A binder at this site must cover exposed hydrophobic side chains from helices and strands while also accommodating the charged residues and backbone groups around them. The target is a nuclear transport factor 2 family protein from a Solirubrobacterales bacterium, and the binder is a 115-residue nanobody. All structures and binding outcomes described here come from computation, not from measurement.

Target sequence: MSGTEIVMPEIGNNSPRQAWLRDFNIAFIEGEIDRTLGFVAEDITWELVGEGTIEGREGMRAWLQSMAGKTARKVEFHHFITHGRTAAVNGSYEMESGSKFEFCDIYEFTSAASDSPIVNYTSYVVRIQKEE

Starting nanobody: QVQLVESGGALVQPGGSLRLSCAASGFTSGPLVVRWYRQAPGKEREWVAGMERLFRLISYEDSVKGRFTISRDDARNTVYLQMNSLKPEDTAVYYCNVISGREYWGQGTQVTVSS

Structure prediction before any mutation:
């Protein structure tokens, strides 16, 4: 485990896509590279709005490797919202430096099946508090 | 089309300093991830330093901590590696690596530290 404190909302028993997204996000936060990549399409596009893009599993692998398993001190998930081939997950995280961020991630899957992979992944990340 | 051009490699004496530059062109925003790698003759390429833009993470390989500093100049689309207190074991070809959409590599710049 990476040592990150993770706070999850209650996810309903009959919400398999939400549970799937929970598992994806945990793997992502904990730096489990191969497991994380198993959730995404080979041709995934990951857009960090206002920052740039990452393309394909290999681009995402390179990014995950650059984190070297380091993640936030704490990540708190607020909502998991799913509808057909799309989803939204929002929350907040705090870095070891004390920097705080709010995020909203938008997902598009290859199909409406509850375990189909992510093909478009769009992150809106807003800095809330500076280190001081 | 992204292109990376490293420069600043030279022959220096032990204890000397160099600043490497990596000029990046052909993308619409700064790279999300910038890393420096190095490869000595007959050895595998090894990671040296990295900078991640979204979370402001900066990290270094243990043997260079306190001696090397990675930085960036977004206005010039250039990343730097300031290398101080150079040692013979720092001799290598230094490569810039970025992630901007895809992963890209430069062709490298030679650093030689020789007594």
């Amino acid at each position: 485990m990476s040592g990150t404190e993770i706070v999850m909302p209650e996810i309903g028993n009959n919400s398999p896509r939400q549970a799937w997204l929970r598992d994806f996000n945990i793997a992502f936060i904990e730096g489990e590279i191969d497991r994380t990549l198993g959730f995404v399409a080979e041709d995934i596009t990951w857009e960090l709005v206002g920052e740039g893009t990452i393309e394909g599993r290999e681009g995402m692998r390179a990014w995950l490797q650059s984190m070297a398993g380091k993640t936030a001190r704490k990540v708190e998930f607020h909502h998991f919202i799913t509808h057909g081939r799309t989803a939204a997950v929002n929350g907040s995280y705090e870095m070891e430096s004390g920097s705080k961020f709010e995020f909203c991630d938008i997902y598009e899957f290859t199909s409406a099946a509850s375990d189909s992979p992510i093909v478009n992944y769009t992150s809106y990340v807003v800095r809330i508090q500076k280190e001081e | 089309q992204v292109q990376l051009v490293e420069s600043g490699g030279a022959l220096v004496q032990p204890g000397g300093s160099l600043r490497l530059s990596c000029a990046a062109s052909g993308f619409t925003s700064g790279p999300l991830v910038v890393r420096w790698y190095r490869q000595a003759p007959g050895k595998e390429r090894e990671w040296v330093a990295g900078m991640e833009r979204l979370f402001r993470l900066i990290s270094y390989e243990d043997s260079v901590k306190g001696r090397f500093t990675i930085s960036r100049d977004d206005a010039r689309n250039t990343v730097y590696l300031q290398m101080n207190s150079l040692k013979p074991e720092d001799t290598a070809v230094y490569y810039c690596n970025v992630i901007s959409g895809r992963e890209y590599w430069g062709q490298g710049t030679q650093v030689t530290v020789s007594s």

Numbering is sequential along each chain and follows no antibody scheme. In the starting model, the binder's CDR1 lies against the target strand around Glu51, CDR2 reaches Trp63, Met67 and Met95, and CDR3 meets Thr53, Glu55 and Ala62. Each variant is built on and compared with the reference, the best design so far, initially the starting nanobody.

## Variant 1: positions 30 and 99

With tyrosine in place of Gly30 (CDR1) and threonine in place of Ile99 (CDR3), the modelled interface deteriorates. In the reference, Gly30 grazes the target's Glu51 and Ile99 packs against its Ala62 and Trp63. The variant cannot be placed reliably, so its contacts are unknown. Crowding at 30 or lost hydrophobic surface at 99 could be responsible, and neither replacement is kept.

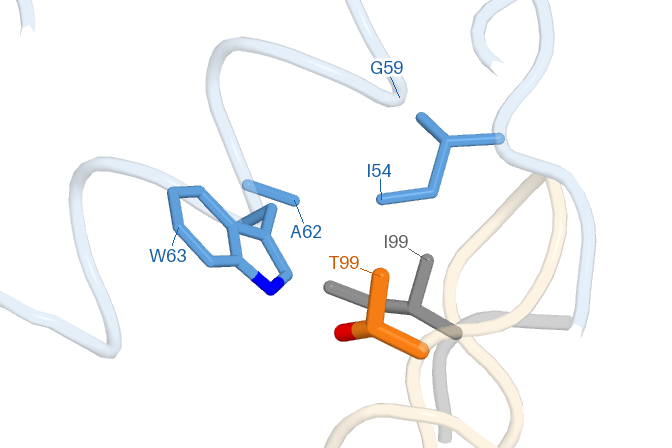
Threonine (orange) in place of binder Ile99 (gray), with target residues Ile54, Gly59, Ala62 and Trp63 (blue). These views use one predicted model apiece and draw its polar contacts as dashes; some don't hold up in repeat predictions, and the text doesn't count them.

## Variant 2: position 57

Methionine in place of Leu57 (CDR2) is predicted to be neutral. Like leucine, it rests on the target's Met67 and Met95, and it also reaches Lys70. Either nonpolar side chain appears to suit this patch, and leucine stays.

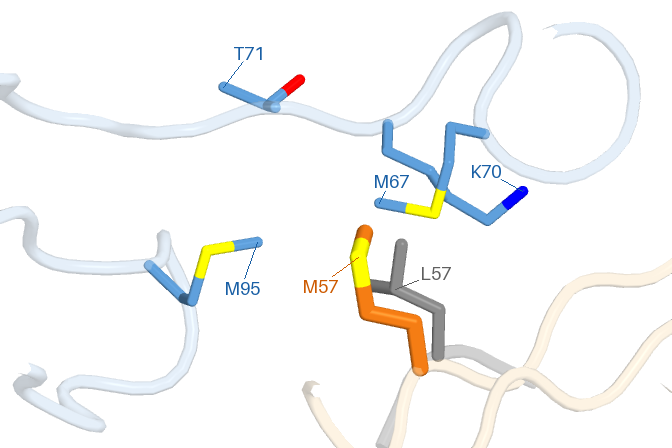
Methionine in place of binder Leu57, with target Met67, Lys70, Thr71 and Met95.

## Variant 3: positions 53 and 101

With lysine in place of Arg53 (CDR2) and alanine in place of Gly101 (CDR3), the modelled interaction gets stronger. Lysine keeps arginine's packing and salt bridge with the target's Glu51 and adds a hydrogen bond to that residue's backbone. Gly101 makes backbone hydrogen bonds with the target's Thr53 and Glu55, whereas alanine here packs against Glu55. Binder residues Leu32, Val33 and Leu57 each give up some packing. This comparison alone cannot divide the credit, and both replacements enter the reference.

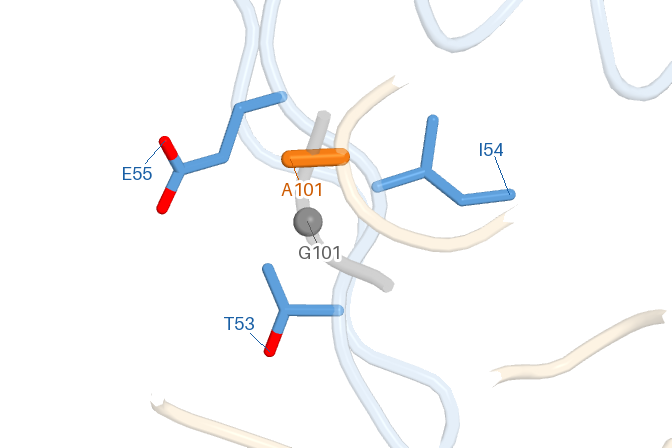
Alanine in place of binder Gly101, with target Thr53, Ile54 and Glu55.

## Variant 4: position 52

Leucine in place of Glu52 (CDR2) is predicted to be deleterious. Glutamate lies against the target's Met67, a seemingly suitable neighbour for leucine, yet the variant yields no dependable binding geometry. The contacts leave this unexplained, and Glu52 remains.

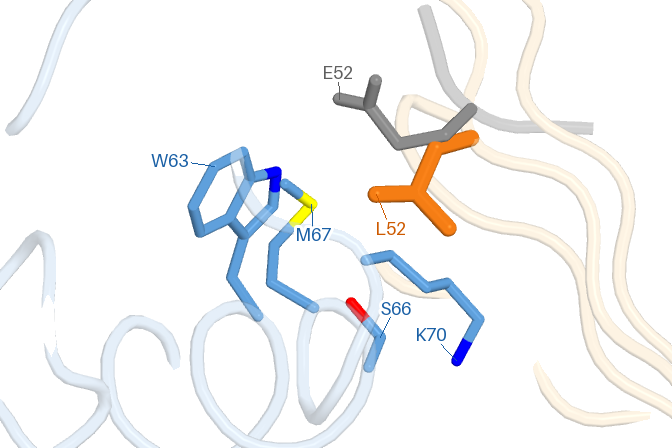
Leucine in place of binder Glu52, with target Trp63, Ser66, Met67 and Lys70.

## Variant 5: position 33

Leucine in place of Val33 (CDR1) leaves the modelled interface about as good as before. Valine only brushes the target's Trp63 and Ser66, while the longer leucine packs on Trp63. Binder Leu32 also gains the target's Thr53, and binder Ser100 forms a backbone hydrogen bond with its Glu55. These additions bring no net predicted benefit, so valine is retained.

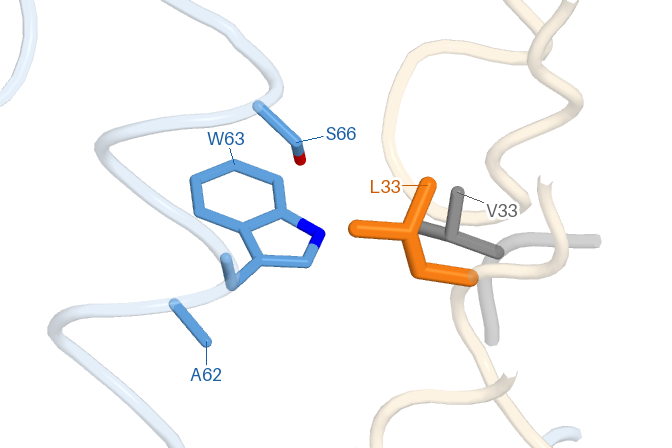
Leucine in place of binder Val33, with target Ala62, Trp63 and Ser66.

## Variant 6: position 53

Arginine in place of Lys53 (CDR2), a return to the starting residue, is predicted to be neutral. The hydrogen bond to the backbone of the target's Glu51 disappears, but the salt bridge and packing persist. Either positive side chain evidently serves, which points to Ala101 as the likelier source of the gain in variant 3. The reference keeps lysine.

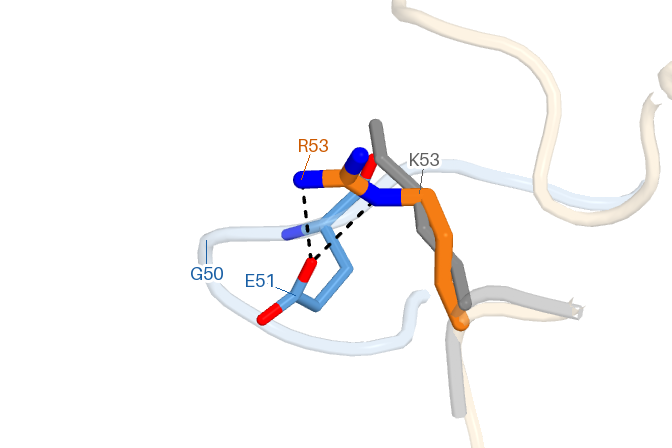
Arginine in place of binder Lys53, with target Gly50 and Glu51.

## Variant 7: position 59

With tyrosine in place of Ser59 (CDR2), the modelled interface improves. Serine scarcely reaches Lys70, in a target loop, whereas tyrosine packs against it. An aromatic ring offers a broad face to lysine's hydrocarbon chain, which plausibly explains the gain. Tyr59 is carried forward.

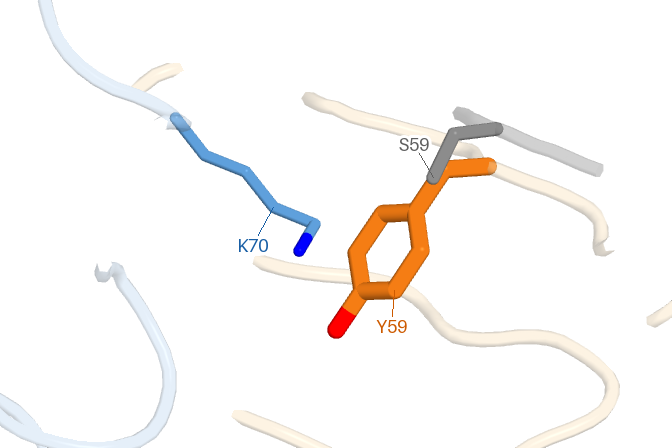
Tyrosine in place of binder Ser59, with target Lys70.

## Variant 8: position 31

Leucine in place of Pro31 (CDR1) makes the modelled interaction much stronger. Neither residue touches the target consistently, but other contacts shift. Binder Val33 gains packing on the target's Ser66, Leu54 on Val125, and Phe55 on Phe101. Leu54 also leaves the target's Trp46 and Trp63 and loses a backbone hydrogen bond to Tyr93. The effect is probably indirect: removing proline's backbone constraint may let CDR1 and the adjacent CDR2 settle differently. Leu31 joins the reference.

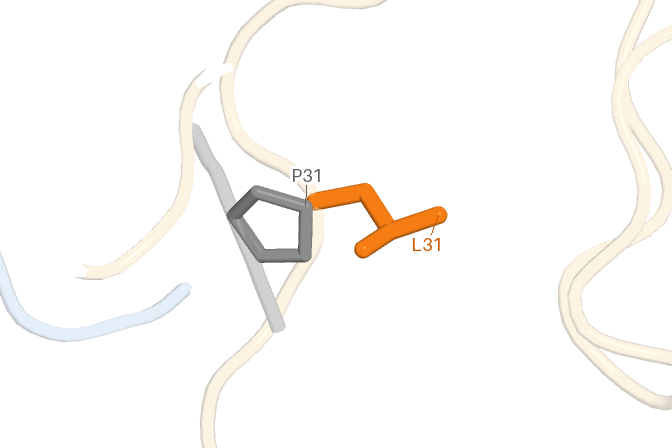
Leucine in place of binder Pro31, with no target residue near enough to be drawn.

## Variant 9: position 59

With proline in place of Tyr59 (CDR2), the modelled interface deteriorates sharply. Proline still packs on the target's Lys70, and binder Arg35 gains Ser66, so lost contacts do not explain the result. Proline lacks both the aromatic face and a backbone NH, and may distort this end of CDR2. Tyrosine stays.

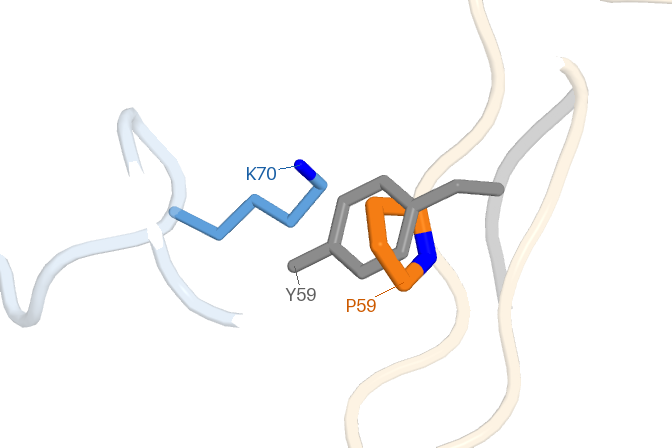
Proline in place of binder Tyr59, with target Lys70.

## Variant 10: positions 30 and 57

Serine in place of Gly30 (CDR1), together with lysine in place of Leu57 (CDR2), is predicted to be strongly deleterious. Serine hydrogen-bonds to the backbone of the target's Glu51, which glycine only skims. Lysine bonds to the target's Ser97 but abandons leucine's packing on Met67, Lys70 and Met95. Since methionine is tolerated at 57, a charge on this largely nonpolar patch is a plausible cause, although Ser30 may contribute. Both are discarded.

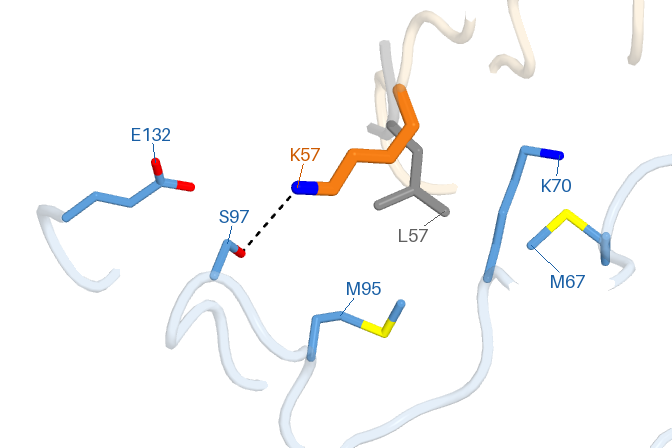
Lysine in place of binder Leu57, with target Met67, Lys70, Met95, Ser97 and Glu132.

## Variant 11: positions 56 and 101

With glutamine in place of Arg56 (CDR2) and histidine in place of Ala101 (CDR3), the modelled interaction gets weaker. Glutamine exchanges a like-charge approach to the target's Arg127 for a hydrogen bond and packs on Phe101. Histidine retains alanine's packing on the target's Glu55 and the backbone hydrogen bonds to Thr53 and Glu55, which alanine makes in the current reference. However, the contacts gained by binder Val33, Leu54 and Phe55 in variant 8 vanish. That shift may outweigh the locally favorable chemistry, though it cannot be traced to either replacement. The reference is unchanged.

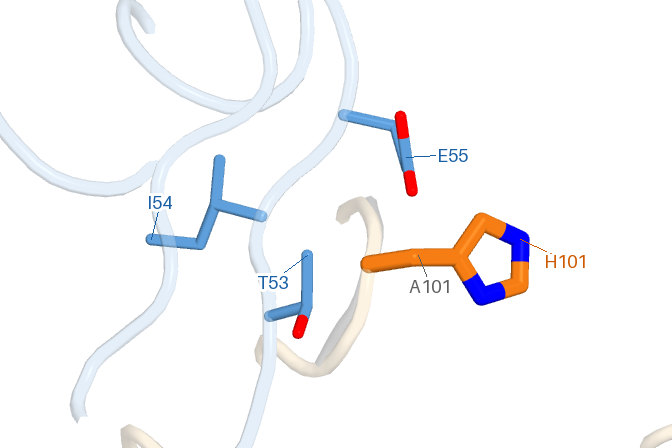
Histidine in place of binder Ala101, with target Thr53, Ile54 and Glu55.

## Variant 12: positions 29 and 102

When the binder carries alanine in place of Ser29 (CDR1) and leucine in place of Arg102 (CDR3), the modelled interface deteriorates. Alanine cannot make serine's hydrogen bond to the backbone of the target's Thr53. Leucine packs on the target's Glu58, whereas arginine only grazes Glu55 and Gly59. Binder Val33, Leu54 and Phe55 also lose contact with Ser66, Val125 and Trp63, respectively. The missing hydrogen bond is one possible cause, and the pair is not adopted.

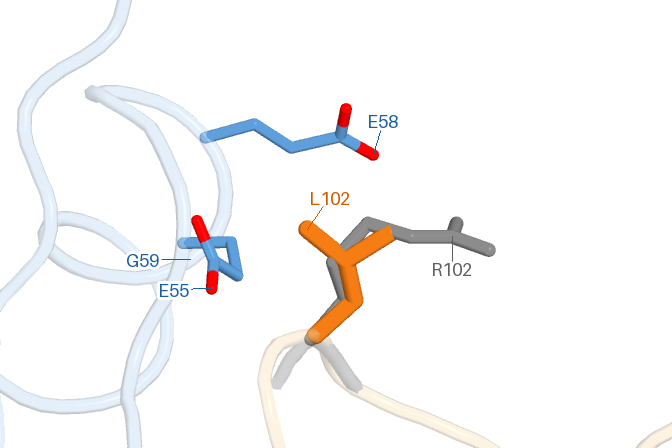
Leucine in place of binder Arg102, with target Glu55, Glu58 and Gly59.

## Variant 13: position 32

Phenylalanine in place of Leu32 (CDR1) greatly weakens the modelled interaction. The ring keeps leucine's contacts with the target's Leu48, Glu51, Gly52 and Ile54 and adds Thr53, while binder Phe55 loses the target's Phe101. The larger, rigid side chain may fit poorly against these strands and displace neighbouring loops. Leucine is retained.

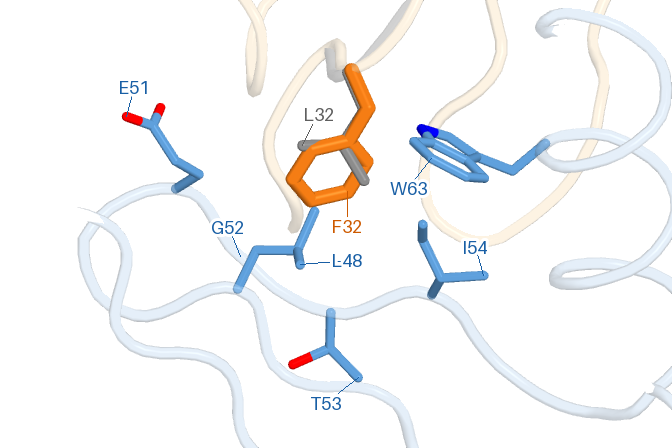
Phenylalanine in place of binder Leu32, with target Leu48, Glu51, Gly52, Thr53, Ile54 and Trp63.

## Variant 14: position 35

Alanine in place of Arg35 (CDR1) is predicted to be deleterious. Arginine makes only marginal contact with the target's Ser66, and alanine has no lasting contact. Binder Leu57 loses the target's Lys70, while binder Glu103 gains Ala62. These small changes explain little, although arginine may support nearby binder residues. It stays.

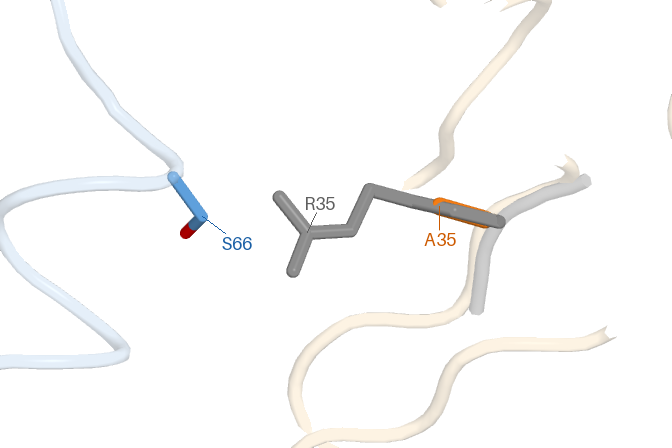
Alanine in place of binder Arg35, with target Ser66.

## Variant 15: position 102

With valine in place of Arg102 (CDR3), the modelled interaction is essentially unchanged. Valine packs on the target's Glu58 and Gly59, replacing arginine's glancing contacts. Binder Val33, Leu54 and Phe55 lose the same contacts as in variant 12, so those losses alone need not be costly. This makes Ala29 the likelier culprit there, although leucine at 102 is never tested alone. Arginine remains.

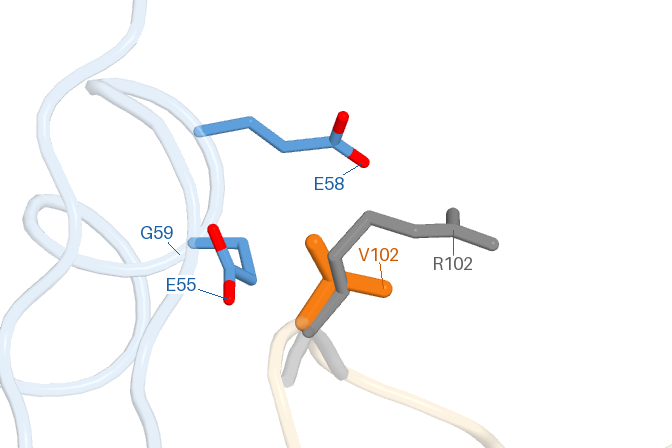
Valine in place of binder Arg102, with target Glu55, Glu58 and Gly59.

## The final design

Variant 8 is the best design overall, carrying Leu31, Lys53, Tyr59 and Ala101. Its interface is modelled with confidence and is predicted to be far better than that of the starting nanobody.

Final sequence: QVQLVESGGALVQPGGSLRLSCAASGFTSGLLVVRWYRQAPGKEREWVAGMEKLFRLIYYEDSVKGRFTISRDDARNTVYLQMNSLKPEDTAVYYCNVISAREYWGQGTQVTVSS

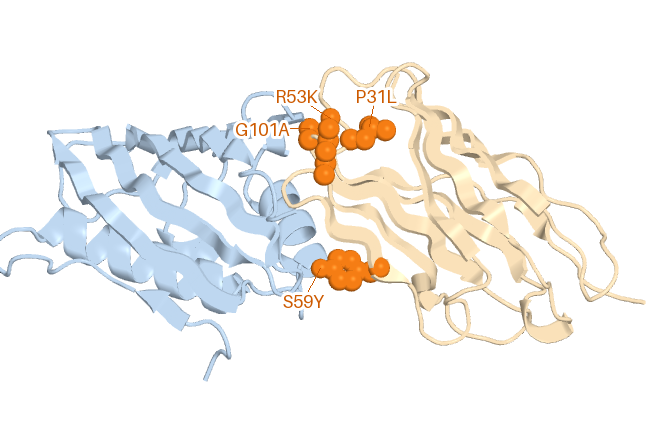
The final complex, with the target in pale blue, the binder in pale orange and side chains that differ from the start as orange spheres.

## What the predictions favor

The predictions favor a hydrophobic core to the interface. Binder Leu32 covers the target's Leu48 and Ile54, Leu54 meets Leu48 and Val125, and Phe55 lies on Trp63, Met67, Met95 and Phe101. Binder Ile99 rests on Ala62 and Trp63, and leucine or methionine at 57 covers the methionine patch.

Around this core, the models favor lysine or arginine at 53 for the target's Glu51, tyrosine at 59 for Lys70, and probably Ser29 and Ala101 along the strand bearing Thr53 and Glu55. Leucine at 31 gives the largest predicted gain without steady target contact, while positions 33 and 102 tolerate the aliphatic replacements tried singly.

The predictions argue against proline at 31 or 59, phenylalanine at 32, leucine at 52 and alanine at 35. A charge at 57, a polar residue at 99 and replacements of Gly30 are suspect, but appear only in paired changes. Added contacts alone do not guarantee a better modelled interface.